Editing a minibinder against a Peptococcus MarR-family regulator

The target is a DNA-binding transcriptional regulator of the MarR family from Peptococcus, and the sequence may cover just one domain. The binding site is mostly helical, with a few loop residues, and mixes hydrophobic, polar and charged side chains.

Target sequence: MTEQDQLALRLFYAVREVNGLMQNRLSETLEAWDLTPQQFSVLTAAQAQEVIRNSDICDLLSLSKGTVSGILNRMVSRDLLAKNQAGGDRRAAGYRLTPAGEELIKTLQAEALSFTTPLSADRTRAELLAALRSLERLAQALS

Starting binder, a helical design of 69 residues: MFKKARKLYRRAKRLIEEKKVDKSDMFVFGLAEAFYYKVKREKNKKKKKRKAKVLIRLLRYLVREFEKQ

Predicted starting complex, target first:
Amino acid sequence: MTEQDQLALRLFYAVREVNGLMQNRLSETLEAWDLTPQQFSVLTAAQAQEVIRNSDICDLLSLSKGTVSGILNRMVSRDLLAKNQAGGDRRAAGYRLTPAGEELIKTLQAEALSFTTPLSADRTRAELLAALRSLERLAQALS
Amino acid sequence: MFKKARKLYRRAKRLIEEKKVDKSDMFVFGLAEAFYYKVKREKNKKKKKRKAKVLIRLLRYLVREFEKQ
Repeated sequence: MTEQDQLALRLFYAVREVNGLMQNRLSETLEAWDLTPQQFSVLTAAQAQEVIRNSDICDLLSLSKGTVSGILNRMVSRDLLAKNQAGGDRRAAGYRLTPAGEELIKTLQAEALSFTTPLSADRTRAELLAALRSLERLAQALS
Repeated sequence: MFKKARKLYRRAKRLIEEKKVDKSDMFVFGLAEAFYYKVKREKNKKKKKRKAKVLIRLLRYLVREFEKQ
């Protein structure tokens, strides 16, 4: 096994561990809002579109239709999303943020940045950019 | 369709480097960037075109928001 092979394996496990740690921190932050990371992602996606469909969310998040339906039903019951049906075809129906949903996601996003603070602490701009560039190159290679 | 998404993605990245962008828009960008690589990897031509349309909507939203700031 070459040194390159050993470093690549260490890198794989290091990225996997860092991702897990970040997900845990996000989950802890979201608990105060009674949201999961997946629910947060759905609300974030809904910000960028006037109407978002179940199928769009499935594609964006790589989730099953059943999982996405459950998330959407939860969001509607909490008045964070509203169904957008203009012709009665439920298969073509989409969802939009309610005013309450818009306020929640903006407030949460402002507070949720605290989960990233350890990523930037004690690092220069140049150090952060170098790390970001390295991860982008890895993502391109694996694509 | 994916060529257009790539162009918008590169433009969004340049704008982030030039400007101080709003916090909420960075969460949308993170989602869009992750999805960009999923669409890039997609081997099925029809699925890739469908996914690229969703990606373009996200990226257009971002470019508009970043240009305001």

Every structure and binding effect described here is a computed prediction, not a measurement. Each round edits the baseline, the best design so far, and is compared with it. Edited residues always belong to the binder.

1. Q: Glu17 in helix 1 has no stable target contact, while Ser24 in helix 2 rests against target Gln109. What does Glu17→Gln + Ser24→His do? A: The ranking hardly moves, so the starting design remains the baseline. Gln17 still makes no lasting contact. His24 hydrogen-bonds to target Gln109 and reaches Lys106, but added contacts need not mean a predicted gain.

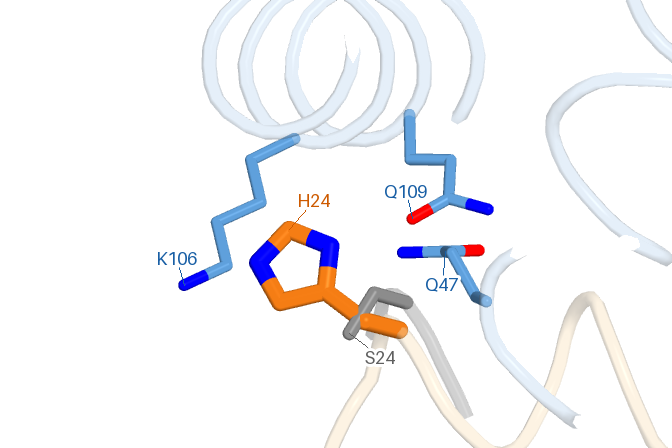
Ser24→His near target Gln47, Lys106 and Gln109, with the old side chain gray, the new one orange and target residues blue. Throughout, dashed lines are the polar contacts of just the one model drawn; only those that persist from model to model count as bonds in the text.

2. Q: In helix 2, Lys23 lies against target Leu113, and Lys38 hydrogen-bonds to target Ser62 and the Leu60 backbone. How does Lys23→Glu + Lys38→Glu fare? A: It scores level with the baseline, which stays. Glu23 still meets target Leu113, and Glu38 keeps the Ser62 bond while losing the backbone one. Neither position seems to require positive charge.

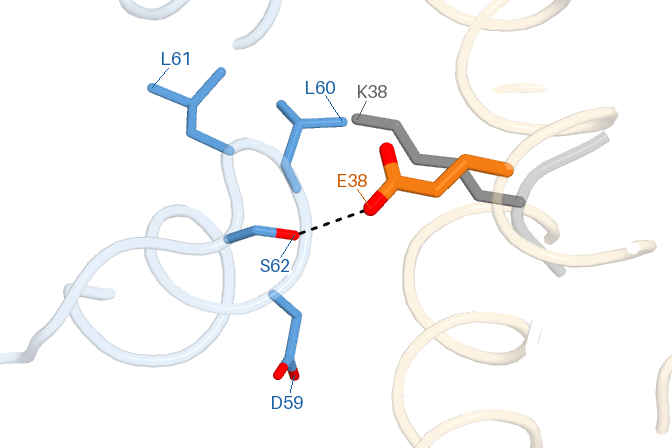
Lys38→Glu beside target Leu60 and Ser62.

3. Q: Arg41 in helix 2 contacts target Ser143, and Tyr61 in helix 3 covers target Gln47 and Ala48. What follows from Arg41→His + Tyr61→Val? A: The variant ranks worse and is dropped. His41 only grazes target Leu142 and Ser143, and Val61 only grazes Ala48. Both shorter side chains probably lack reach, though their effects cannot be separated.

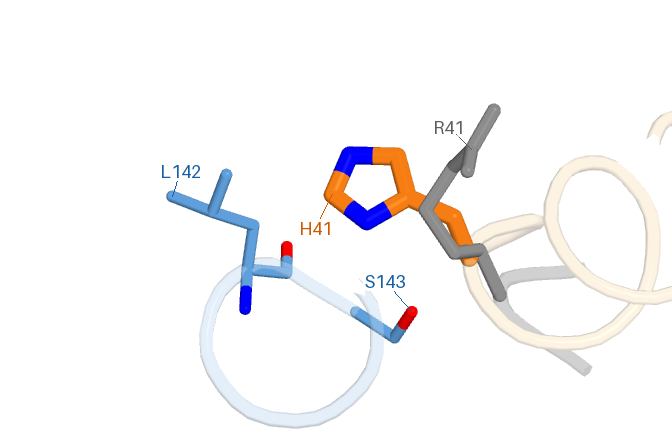
Arg41→His near target Leu142 and Ser143.

4. Q: Phe27 in helix 2 nestles among target Phe40, Gln109, Ala112, Leu113 and Phe115, while Tyr61 meets target Gln47 and Ala48. What about Phe27→Arg + Tyr61→Leu? A: It is predicted to bind far worse and is discarded. No reliable binding arrangement emerges, so there are no new contacts to read. Placing a charge in a largely hydrophobic pocket is plausibly costly, but losing the Tyr61 ring may also matter.

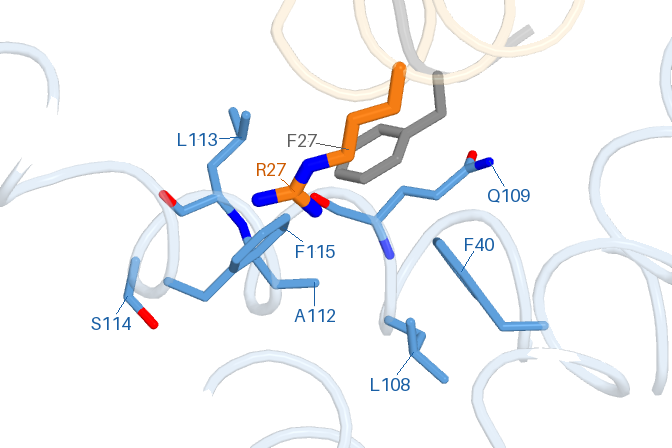
Phe27→Arg, overlaid on the baseline pose, among target Phe40, Gln109, Leu113 and Phe115.

5. Q: In helix 3, Arg50 forms a salt bridge with target Asp59, and Lys51 lies against the same residue. What is the effect of Arg50→Ile + Lys51→Glu? A: The predicted effect is strongly negative, and the baseline holds. Neither new residue keeps a stable contact, and the distant bridge from binder Lys13 to target Glu136 also disappears. Replacing positive charge with negative near an aspartate probably unsettles the pose.

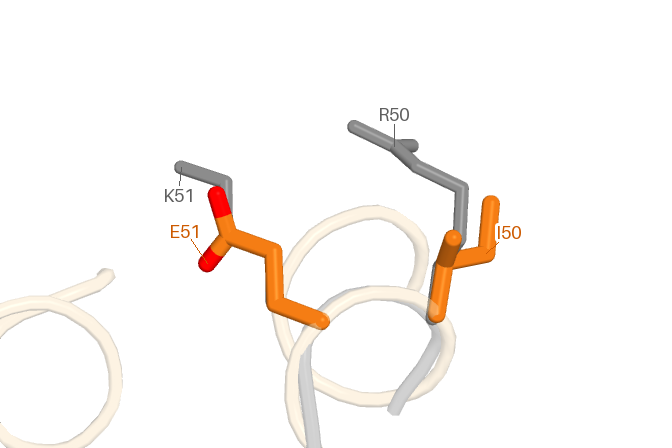
Arg50→Ile + Lys51→Glu, with the old binder overlaid on the new pose and no target residue close enough to draw.

6. Q: Phe27 fills the pocket by target Phe40, and Glu33 in helix 2 sits near the like-charged target Glu136. How does Phe27→Leu + Glu33→Asn compare? A: It scores below the baseline and is set aside. Asn33 removes the repulsion and makes no lasting contact. Leu27 retains target Phe40, Gln109 and Ala112 but loses Leu113 and Phe115, suggesting that leucine underfills the pocket.

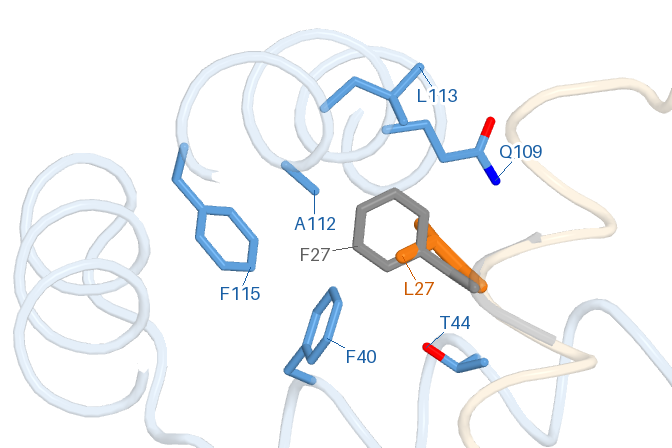
Phe27→Leu among target Phe40, Ala112, Leu113 and Phe115.

7. Q: Arg57 in helix 3 bridges to target Asp56 and hydrogen-bonds to Gln49, close to the like-charged Arg53. With Phe27 again starting in its pocket, what does Phe27→Gln + Arg57→Gln do? A: The pair is predicted to impair binding and is not kept. Gln27 touches target Phe40, Thr44 and Leu113, while Gln57 merely brushes Ala48 and Gln49. Losing either the ring or the salt bridge could be responsible.

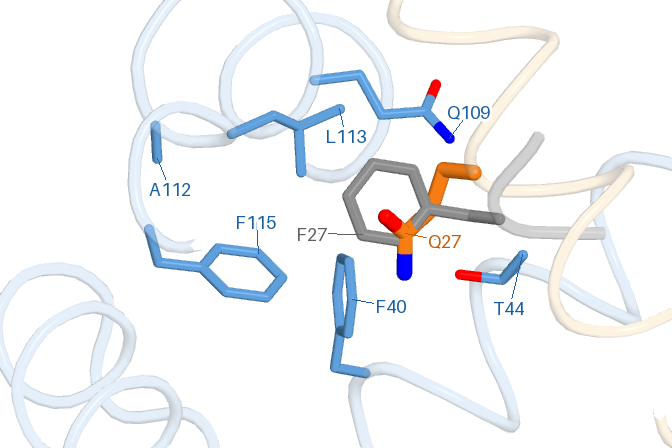
Phe27→Gln near target Phe40, Thr44 and Leu113.

8. Q: Lys13 in helix 1 pairs with target Glu136, and Leu31 in helix 2 sits against target Thr44 and Ala45. Where does Lys13→Phe + Leu31→Arg rank? A: Far below the baseline, which stands. Phe13 finds no stable partner, and Arg31 trades the snug fit for a hydrogen bond to target Ser41. A broken salt bridge and a bulky charge at a close-packed spot are both plausible causes.

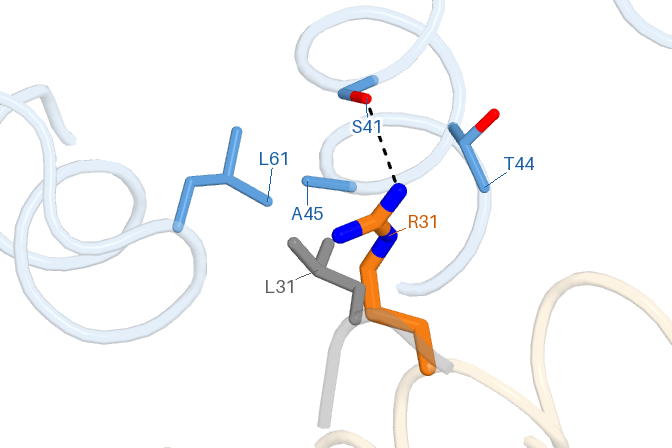
Leu31→Arg near target Ser41, Thr44 and Ala45.

9. Q: Lys38 hydrogen-bonds to target Leu60 and Ser62, and Arg50 bridges to target Asp59. What comes of Lys38→Ser + Arg50→Phe? A: The variant is predicted to bind worse and is dropped. Ser38 scarcely reaches target Ser62, and Phe50 only skims Asp59. The lost salt bridge fits round 5, although serine's short reach may contribute.

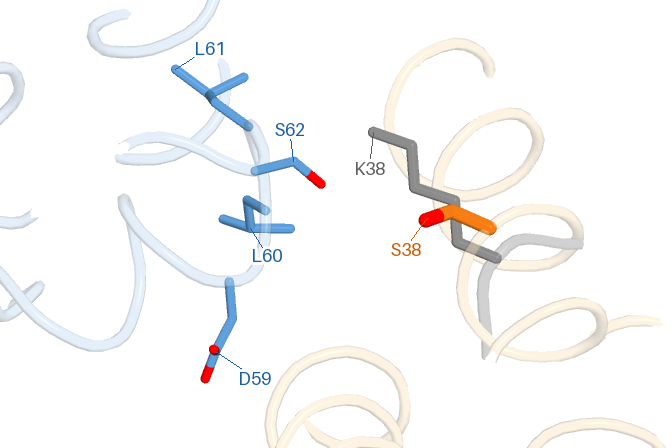
Lys38→Ser beside target Leu60 and Ser62.

10. Q: Arg50 pairs with target Asp59, while Val54, one turn along helix 3, touches target Asp56 and Leu60. How does Arg50→Lys + Val54→Ile fare? A: Predicted binding is essentially unchanged, as is the baseline. Lys50 preserves the salt bridge, and Ile54 contacts target Asp56 and Asp59. Position 50 appears to need positive charge more than arginine itself.

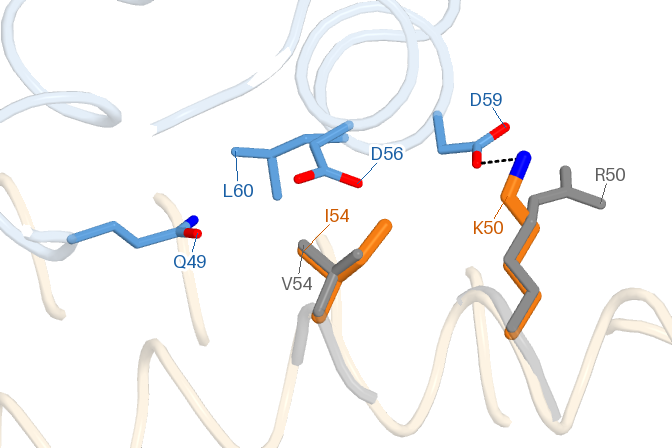
Arg50→Lys + Val54→Ile near target Asp56, Asp59 and Leu60.

11. Q: Ser24 rests against target Gln109, and Val28 in helix 2 lightly brushes target Thr44, Gln47 and Ala48. What does Ser24→Thr + Val28→Ile do? A: It ranks better, and both edits enter the baseline. Thr24 hydrogen-bonds to target Gln109 and touches Gln47, while Ile28 settles against Gln47 and Ala48. Each gains a methyl group that may fill spare room, though neither is tested alone.

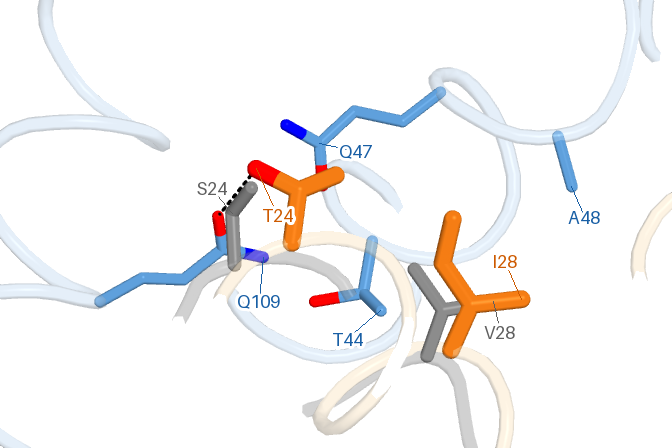
Ser24→Thr + Val28→Ile near target Gln47, Ala48 and Gln109.

12. Q: Phe27 now contacts target Phe40, Gln109 and Ala112, and Phe35 in helix 2 covers target Asp59 and Leu60. What follows from Phe27→Leu + Phe35→Gln? A: The pair is predicted to impair binding severely and is discarded. Leu27 meets target Phe40 and Leu113, and Gln35 retains only Leu60. The drop exceeds that of round 6, hinting that a polar group suits target Leu60 poorly, although the baselines and partner edits differ.

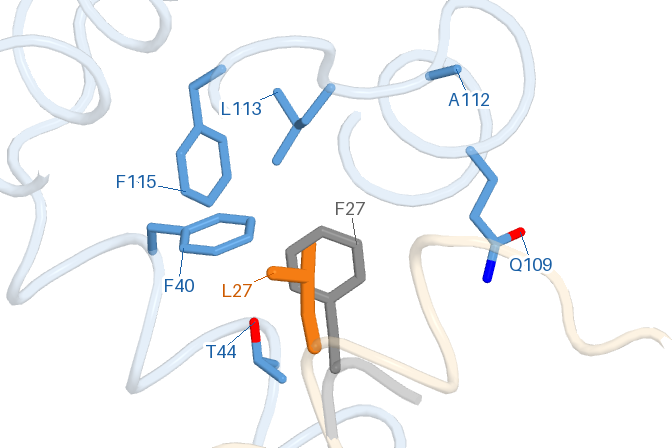
Phe27→Leu near target Phe40, Gln109 and Leu113.

13. Q: Lys23 lies along target Gln109, Ala110 and Leu113, and Ile28 against target Gln47 and Ala48. How does Lys23→Glu + Ile28→Lys compare? A: It scores below the baseline and is left behind. Glu23 loses target Ala110, and Lys28 loses Ala48. Since Glu23 was tolerated in round 2, the charged replacement for a compact hydrophobic residue at 28 is the likelier cause.

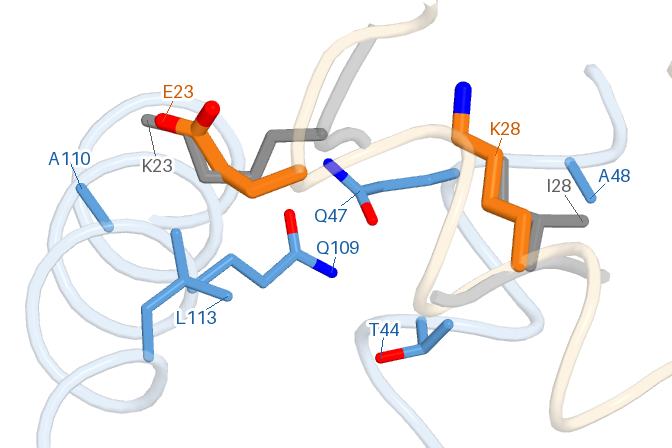
Lys23→Glu + Ile28→Lys near target Gln47, Ala48, Gln109 and Leu113.

14. Q: Glu17 has no lasting partner, and Phe27 touches target Phe40, Gln109 and Ala112. What is the effect of Glu17→Thr + Phe27→Tyr? A: The predicted effect is about neutral, so the baseline stays. Thr17 also lacks a stable contact. Tyr27 keeps target Phe40, shifts toward Thr44 and hydrogen-bonds to Ser41. Unlike the other replacements at 27, it retains an aromatic ring, which probably explains the tolerance.

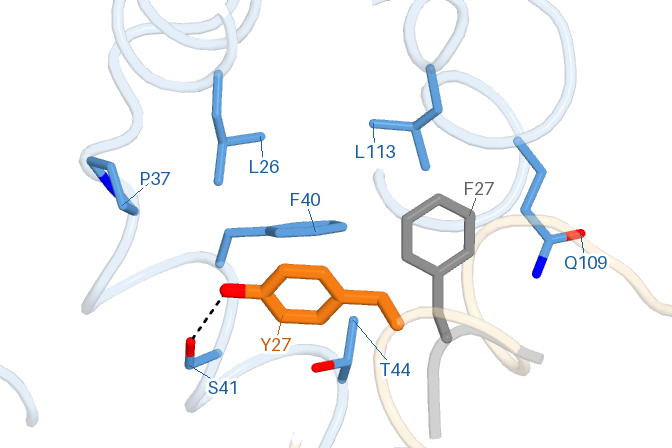
Phe27→Tyr near target Phe40, Ser41 and Thr44.

15. Q: Tyr37 in helix 2 lies against target Ala139 and Gln140, and Tyr61 against target Ala48. Where does Tyr37→Thr + Tyr61→Leu land? A: It ranks much worse and is dropped. The prediction yields no dependable placement, so contacts cannot explain the result. Leu61 also appeared in round 4, which casts suspicion on it, but losing the Tyr37 ring could matter too.

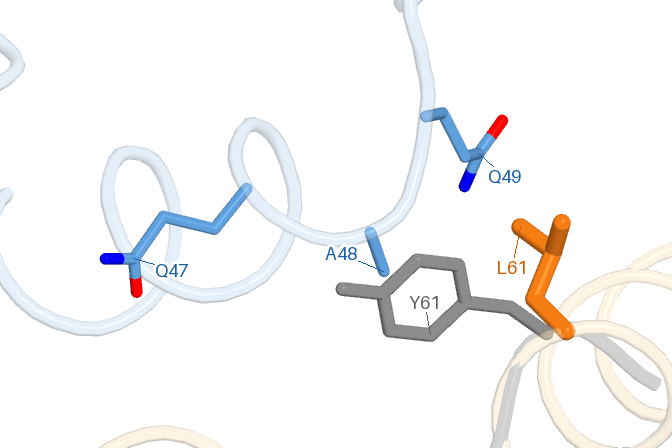
Tyr61→Leu, overlaid on the baseline pose, near target Gln47, Ala48 and Gln49.

16. Q: Phe35 covers target Asp59 and Leu60, while Lys38 now only skims target Leu60, Leu61 and Ser62. What does Phe35→Met + Lys38→Glu do? A: It ties with the baseline, which is retained. Met35 keeps target Leu60, and Glu38 hydrogen-bonds to Ser62. A hydrophobic side chain without a ring seems sufficient at 35.

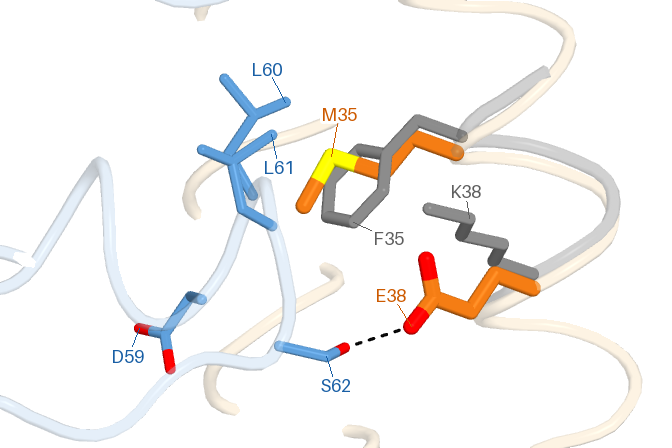
Phe35→Met + Lys38→Glu near target Asp59, Leu60 and Ser62.

17. Q: Lys13 bridges to target Glu136, and Lys23 contacts target Gln109, Ala110 and Leu113. How does Lys13→Asp + Lys23→Gln fare? A: The predicted effect is negative, and neither edit is kept. Asp13 puts a like charge beside target Glu136, and Gln23 retains only Leu113. Turning attraction into repulsion is the likelier cause, consistent with round 8.

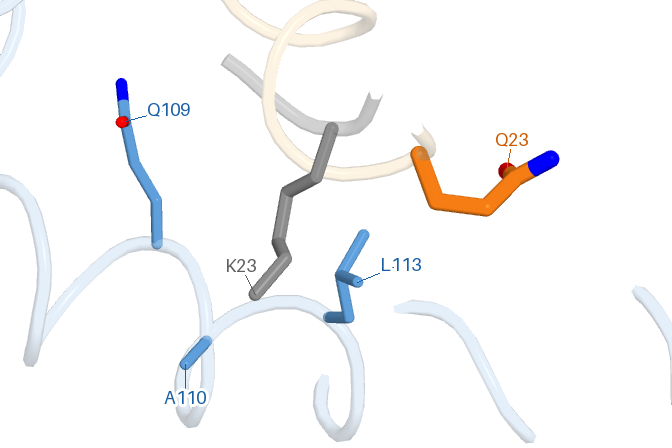
Lys23→Gln near target Gln109, Ala110 and Leu113.

18. Q: Lys23 runs along target Gln109, Ala110 and Leu113, and Phe35 covers target Asp59 and Leu60. What comes of Lys23→Pro + Phe35→Leu? A: The pair is predicted to improve binding and becomes the baseline. Pro23 touches target Gln109 and Leu113, and Leu35 keeps Leu60. Binder Phe27 regains target Phe115, while binder Lys38 and Arg57 recover hydrogen bonds to the target's Leu60 backbone and Gln49, respectively. Proline may steady the start of helix 2, and leucine may fit more neatly, but the credit cannot be divided.

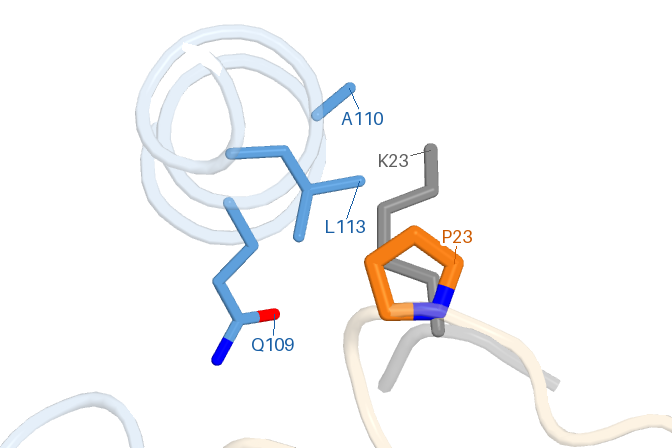
Lys23→Pro near target Gln109, Ala110 and Leu113.

The best design overall carries Lys23→Pro + Ser24→Thr + Val28→Ile + Phe35→Leu. It ranks better than the start, and its interface is predicted with confidence.

Final sequence: MFKKARKLYRRAKRLIEEKKVDPTDMFIFGLAEALYYKVKREKNKKKKKRKAKVLIRLLRYLVREFEKQ

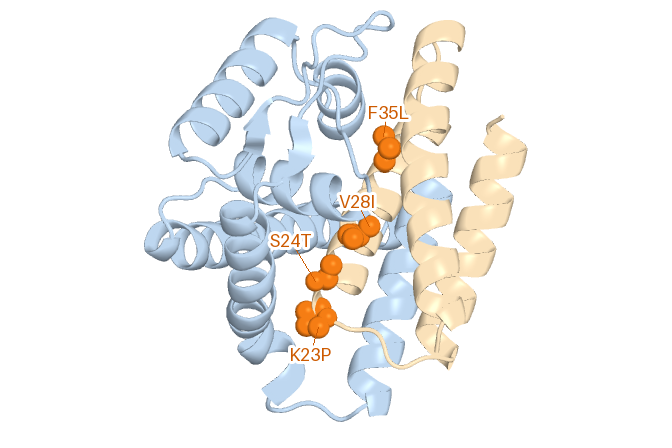
The whole final complex, with the target pale blue, the binder pale orange and side chains that differ from the start as orange spheres.

What does this target want from a binder? Because the edits came in pairs, each preference is an inference. Along helix 2, the predictions favor an aromatic ring at 27 beside target Phe40, and aliphatic side chains at 28, 31 and 35 against target Ala48, Thr44, Ala45 and Leu60. Proline at 23 and threonine at 24 suit the surface around target Gln109.

Around this core, the predictions favor positive charge at binder positions 13, 50 and 57, facing target Glu136, Asp59 and Asp56 respectively. They also support keeping Lys51, Arg41 and the tyrosines at 37 and 61. Position 17 is permissive, and 38 accepts lysine or glutamate, both long enough to hydrogen-bond near target Ser62.

The predictions argue against non-aromatic residues at 27, charged ones at 28 or 31, glutamine at 35, smaller side chains in place of those tyrosines, and removing or reversing the positive charges that face the target's acidic residues.